The target is a phosphotransferase system EIIB component type 2/3 domain-containing protein from the Terrabacteria group.

Target sequence: MAGKMKHILLSCGSGIVTSTIARKKVEALLDEHGYKGQYEITQVPLASAPEKSRNYDFIVATSIAPTELHCPYVNGVPYLMGRGTEATDQQILKLMEE

Starting minibinder sequence: SIVRASFDTAKNIMDFILDSVKEAGDSKETLRKMDEAYKKYLSLKKKAENGELSSRETIRRLQMIYDEYLMIAVRAFEELENNG

Predicted complex (target, then binder):
């Protein structure tokens, strides 16, 4: 099955610390599941997410879901809390295979 | 409506955040700060129901309150890790 490059938006309204935590968790998940080199993560302000979502495969955000998104949304707060991450992991892995 | 859905989404996530903080055994001070932010959420909701704000301004303020709530929890977890 040929791998396809996935372009992932990351948006956090809570500052650099939350963005760093969420990004590292997503990267670790994807690398552990054989996707290293098959994705790119772009961090954007929440206000930019609706327009940018037109060109991305999905978004992981720790803010309230932006309105008018043009790609699937995943809530990244479980990664910040360090618990309840299994459902979030499965959402992301499913989106990687679509 | 988009406004109603936004309040519902924020509430669900804030409940998850609060449960996470309580499971971690955080301080009374952390819980007090979260309760203060939650009261701002309730006040904003009432203003929106009374027609006092545009939808855009309501969502903007909701995002700010939500971010405050989340950051209180994030900082509390950082303190627990540093004290371990």

All structures and outcomes described here come from computation, and none has been measured in an experiment.

Q: Would the binder mutation I13M be predicted to mature affinity?

A: No, it erodes predicted affinity by a wide margin. Ile13, on the binder's first helix, rests against target Val77, whereas methionine only grazes target Ser63, Tyr73, Asn75 and Val77. The whole binder shifts, picking up some contacts and losing others, including that of its Ile17 with target Met81 and the salt bridge from its Glu23 to target Arg83. The cost may come from this rearrangement more than from the local loss at Val77. The starting design remains the reference, the best design so far and the one to which each new mutation is made.

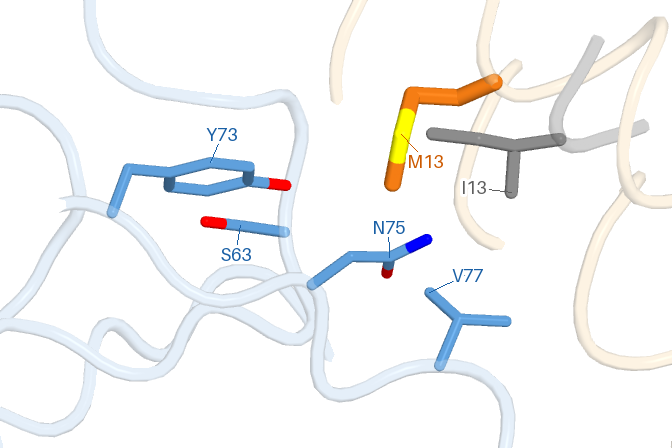
I13M beside target Ser63, Tyr73, Asn75 and Val77, with the old side chain in gray, the new one in orange and target residues in blue. Here and below, any dashes link polar atoms that lie close in one sampled model; a bond that most other predictions lack is treated as absent in the text.

Q: Any predicted binding penalty from F77L?

A: None; the prediction is a bonus. Position 77 lies on the binder's third helix and meets target Met81 as either phenylalanine or leucine. Elsewhere, binder Gln63 loses its hydrogen bond to the backbone of target Ile64, and binder Met71 leaves target Ser14, so the contacts do not explain the gain. Perhaps the smaller leucine fits more easily against the methionine. F77L joins the reference.

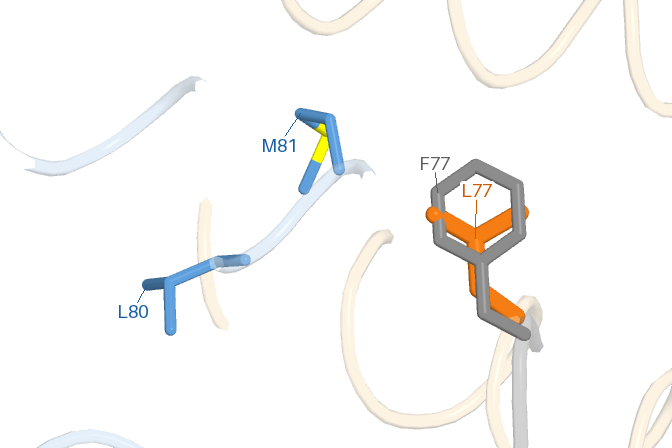
F77L with target Leu80 and Met81.

Q: Does F16A weaken modelled binding?

A: Yes, it does, and severely. Phe16, on the binder's first helix, spreads its ring across target Val77, Pro78, Met81 and Arg83. With alanine there, the binder cannot be placed reliably on the target, so there are no new contacts to interpret. A methyl group probably leaves too much of this largely nonpolar patch uncovered. The reference keeps Phe16.

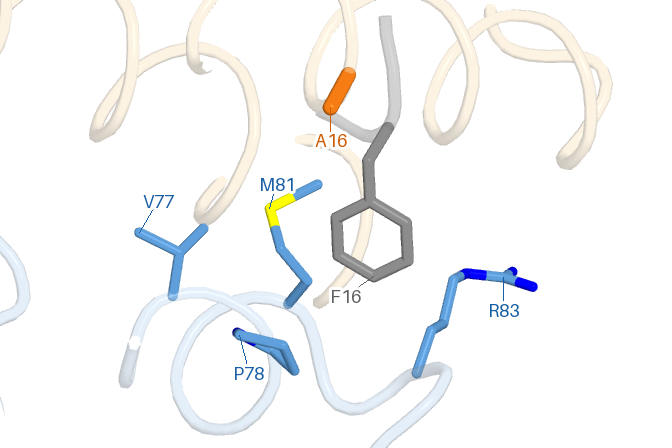
F16A with target Val77, Pro78, Met81 and Arg83.

Q: Into which bin does the prediction sort S20R: stronger binder, weaker binder, or no change?

A: Weaker binder, as predicted. Ser20, one turn along the binder's helix from Phe16, touches target Met81 and Arg83 and forms a hydrogen bond with the latter. Arginine still touches both but gives up the bond. Binder Phe16 also parts from Arg83 and binder Val74 from target Thr18, although binder Leu70 reaches target Val77. A long, positive side chain is plausibly a poor neighbour for the target's own arginine. Ser20 stays.

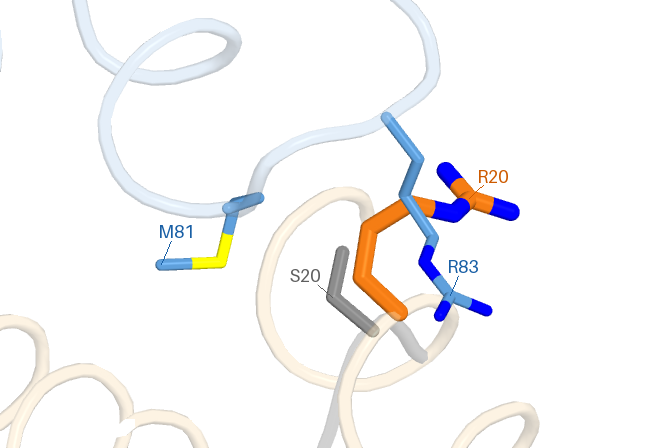
S20R with target Met81 and Arg83.

Q: Weaker or stronger in the prediction: the binder with F16Y?

A: Much weaker, as modelled. Tyrosine keeps the ring's contacts with target Val77, Pro78 and Met81 but not with target Arg83, which also loses its hydrogen bond to binder Ser20. The only chemical addition is a hydroxyl, which suggests that the site has little tolerance for extra length or polarity at the ring's tip. The mutation is dropped.

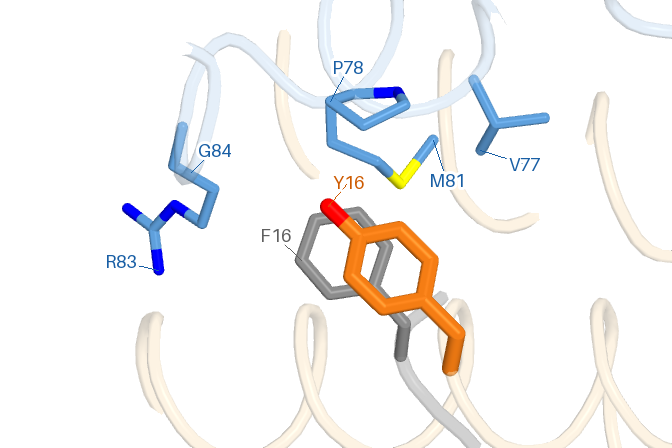
F16Y with target Val77, Pro78, Met81, Arg83 and Gly84.

Q: Is I13Y expected to favour or disfavour binding to the target?

A: It is expected to do neither. Tyrosine trades the isoleucine's contact with target Val77 for one with target Asn75. Binder Gln63 regains its hydrogen bond to the backbone of target Ile64, while binder Tyr66 stops pressing against target Thr62. These gains and losses may cancel, and bulk alone seems to be no obstacle at position 13. The reference is unchanged.

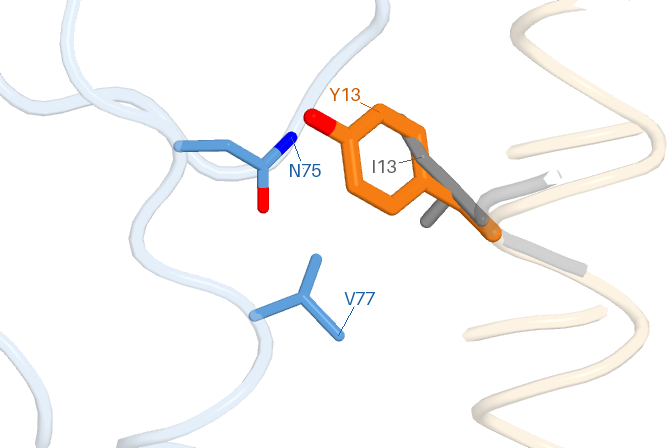
I13Y with target Asn75 and Val77.

Q: Would L70K be considered an affinity-maturing change in the model?

A: No, predicted affinity stays flat. Leu70, on the binder's third helix, lies against target Leu80. Lysine preserves that contact and adds a hydrogen bond to target Thr62. Its hydrocarbon stem can probably stand in for leucine, while the new bond may only repay the cost of drawing a charged group partly out of water. Leu70 is retained.

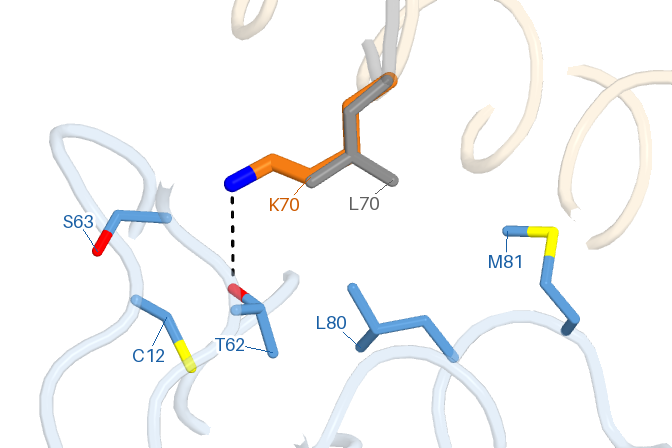
L70K with target Cys12, Thr62, Ser63, Leu80 and Met81.

Q: Any computed binding penalty from I13H?

A: None is predicted, and no bonus either. Histidine gives up the isoleucine's hold on target Val77 and merely brushes target Ser63, Tyr73, Asn75 and Val77. Methionine makes the same faint contacts in the first round and fares far worse, so these contacts cannot explain the difference. That round involves a shifted pose and a reference without F77L, either of which could matter. Ile13 stays.

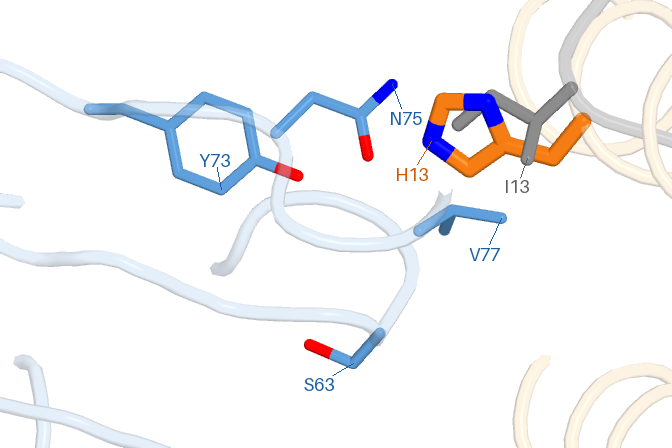
I13H with target Ser63, Tyr73, Asn75 and Val77.

Q: Does T9Q weaken predicted binding?

A: No, it strengthens predicted binding greatly. In the reference, Thr9 on the binder's first helix has no consistent contact with the target. Glutamine settles against target Ile64 and Ala65 and forms hydrogen bonds with the Ala65 backbone and with target Tyr73. The likely advantage is reach, since the longer side chain carries an amide, able to donate and accept hydrogen bonds, to polar groups that threonine misses. T9Q is carried forward alongside F77L.

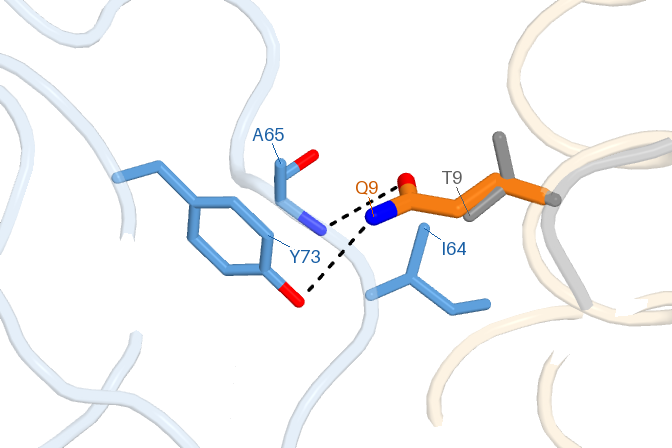
T9Q with target Ile64, Ala65 and Tyr73.

Q: Where does E78F fall in the prediction: stronger binder, weaker binder, or no change?

A: No change. Glu78, on the binder's third helix, only skims target Val17 and Ile21. Those nonpolar residues might seem good partners for phenylalanine, but the ring finds no lasting contact with the target. Added hydrophobic surface presumably helps only if the backbone positions it against a partner. The mutation is not kept.

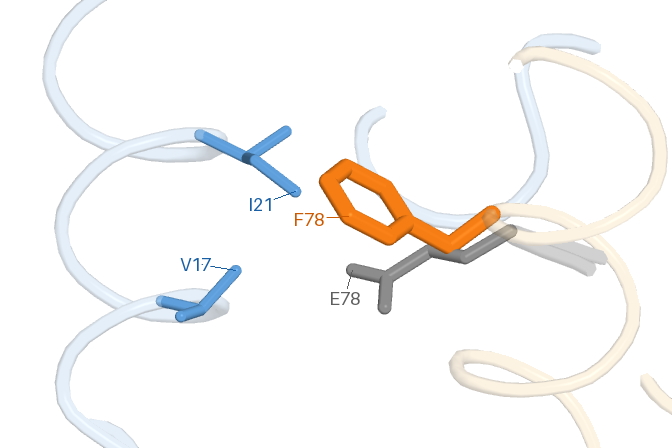
E78F with target Val17 and Ile21.

Q: Weaker or stronger, as computed: the binder with D19E?

A: Neither. Asp19, on the binder's first helix, has only a glancing contact with target Arg83, and glutamate makes no stable contact despite its extra length. Binder Asp67 gains a contact with target Gly13, and binder Ser20 loses its hydrogen bond to Arg83. That loss comes with no net cost here, hinting that it is not the whole explanation for S20R or F16Y. The reference keeps Asp19.

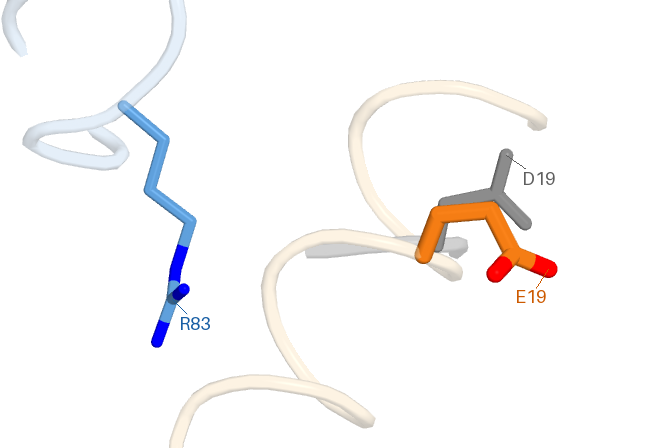
D19E with target Arg83.

Q: Does L62F favour or disfavour modelled binding to the target?

A: It disfavours modelled binding. Leu62, on the binder's third helix, leans on target Ile64, and so does phenylalanine. With no contacts changing elsewhere, the result has no clear explanation, though a flat, rigid ring may fit the branched isoleucine less well than leucine does. Leu62 remains.

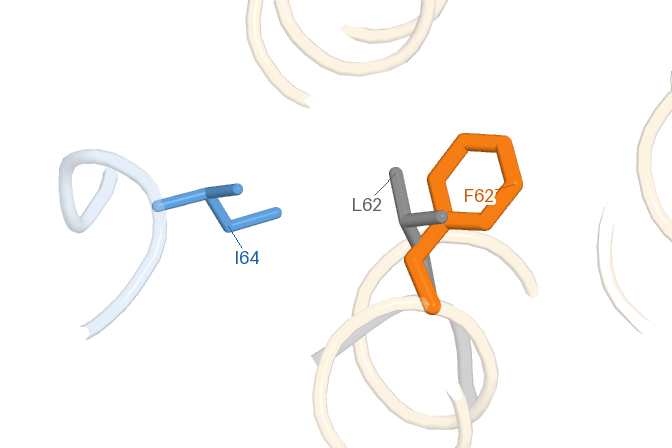
L62F with target Ile64.

Q: With T9Q now in the reference, would F16A be predicted to mature affinity?

A: No, it erodes predicted affinity. The binder can be placed this time, but alanine maintains none of the ring's contacts with target Val77, Pro78, Met81 and Arg83. Its neighbours suffer too: binder Ile13 leaves Val77, and binder Ser20 loses its contact with Met81 and its hydrogen bond to Arg83. Binder Leu70 picks up Val77 without making up the difference. The drop is milder than in the earlier F16A round, possibly because Gln9 helps hold the helix in place. Phe16 is again retained.

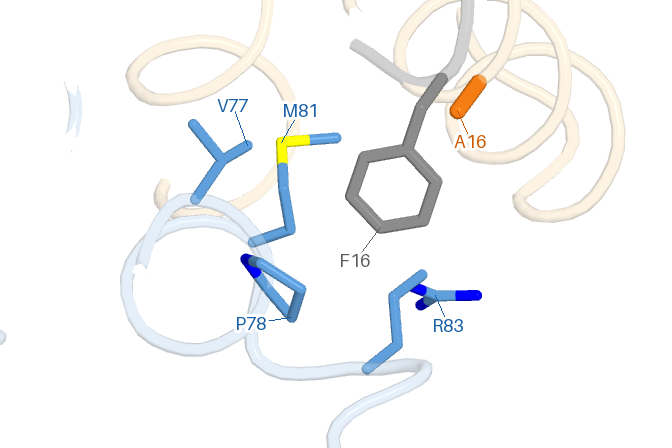
F16A with target Val77, Pro78, Met81 and Arg83.

Q: Any expected binding penalty from Y66F?

A: None; it brings a predicted bonus. Tyr66, on the binder's third helix, lies along target Thr62, Ser63 and Ile64 and forms a hydrogen bond with the Thr62 backbone. Phenylalanine lets go of Thr62 but keeps the other two. Meanwhile, binder Ile59 meets target Thr67, and binder Asp67 gains a contact with target Gly13 and a hydrogen bond to the backbone of target Ser14. Removing the hydroxyl may let the helix seat better, which would make one hydrogen bond worth giving up. Y66F joins T9Q and F77L in the reference.

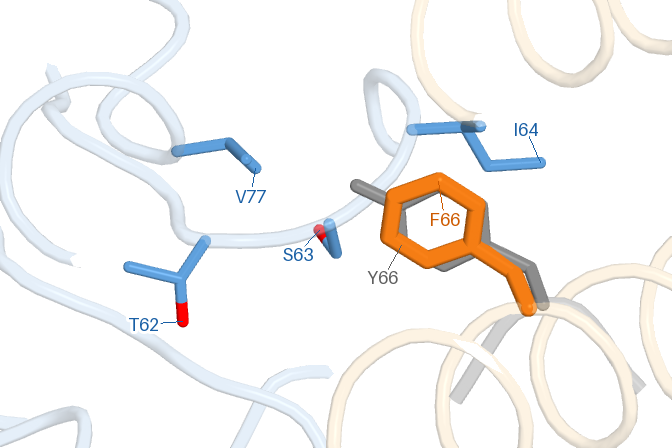
Y66F with target Thr62, Ser63, Ile64 and Val77.

Q: Does F66D weaken computed binding?

A: Yes, it does. Binder Phe66 sits against target Ser63 and Ile64, whereas aspartate hardly reaches Ile64. Binder Gln63 also loses its hydrogen bond to the Ile64 backbone. Both aromatic residues tried at position 66 cover this target loop, and a short, charged side chain probably cannot replace their surface. Phe66 stays.

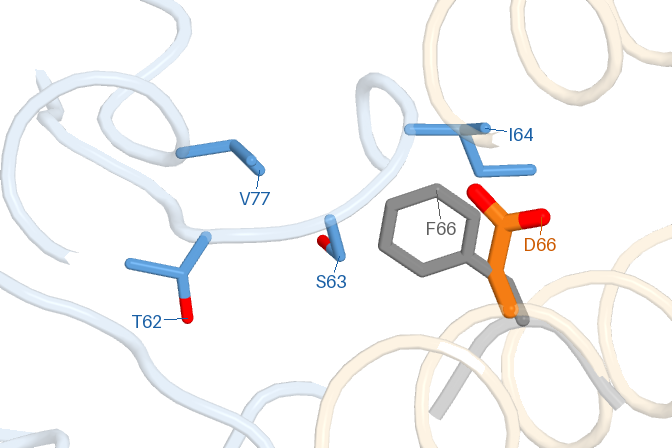
F66D with target Thr62, Ser63, Ile64 and Val77.

Q: Which predicted bin takes E23Y: stronger binder, weaker binder, or no change?

A: No change. Glu23, on the binder's first helix, forms a salt bridge with target Arg83, while tyrosine makes no persistent contact. The bridge appears to contribute little, as is common where water competes for both charges. The reference keeps Glu23.

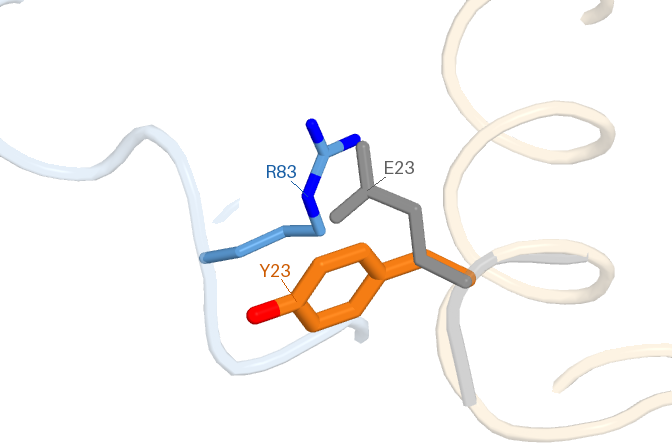
E23Y with target Arg83.

The best design overall carries T9Q, Y66F and F77L. It is predicted to bind far better than the starting design, and its interface is modelled with confidence.

Final sequence: SIVRASFDQAKNIMDFILDSVKEAGDSKETLRKMDEAYKKYLSLKKKAENGELSSRETIRRLQMIFDEYLMIAVRALEELENNG

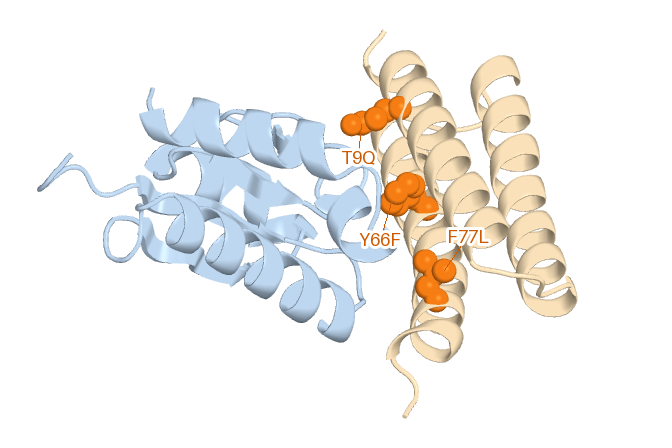
The whole final complex, with the target in pale blue, the binder in pale orange and the side chains that differ from the start as orange spheres.

On the binder's first helix, the predictions favour phenylalanine at 16 to cover target Val77, Pro78, Met81 and Arg83, and glutamine at 9 to form hydrogen bonds with target Tyr73 and the Ala65 backbone. A small polar serine suits position 20. Binder Ile13 and Ile17 add nonpolar contact with target Val77, although position 13 also tolerates tyrosine and histidine.

On the third helix, they favour leucine at 62 and phenylalanine at 66 against target Ile64, and leucine at 77 against target Met81. Binder Gln63 and Asp67 supply hydrogen bonds to target loops, and binder Val74 meets target Thr18 and Leu80, but no round tests these three directly. The mutations tried at binder positions 19, 23, 70 and 78 make little predicted difference.

The predictions advise against alanine or tyrosine at binder position 16, methionine at 13, arginine at 20, phenylalanine at 62 and aspartate at 66. Overall, they favour closely fitted nonpolar side chains around target Ile64 and Met81, supported by polar groups that can reach the backbone of the target's loops.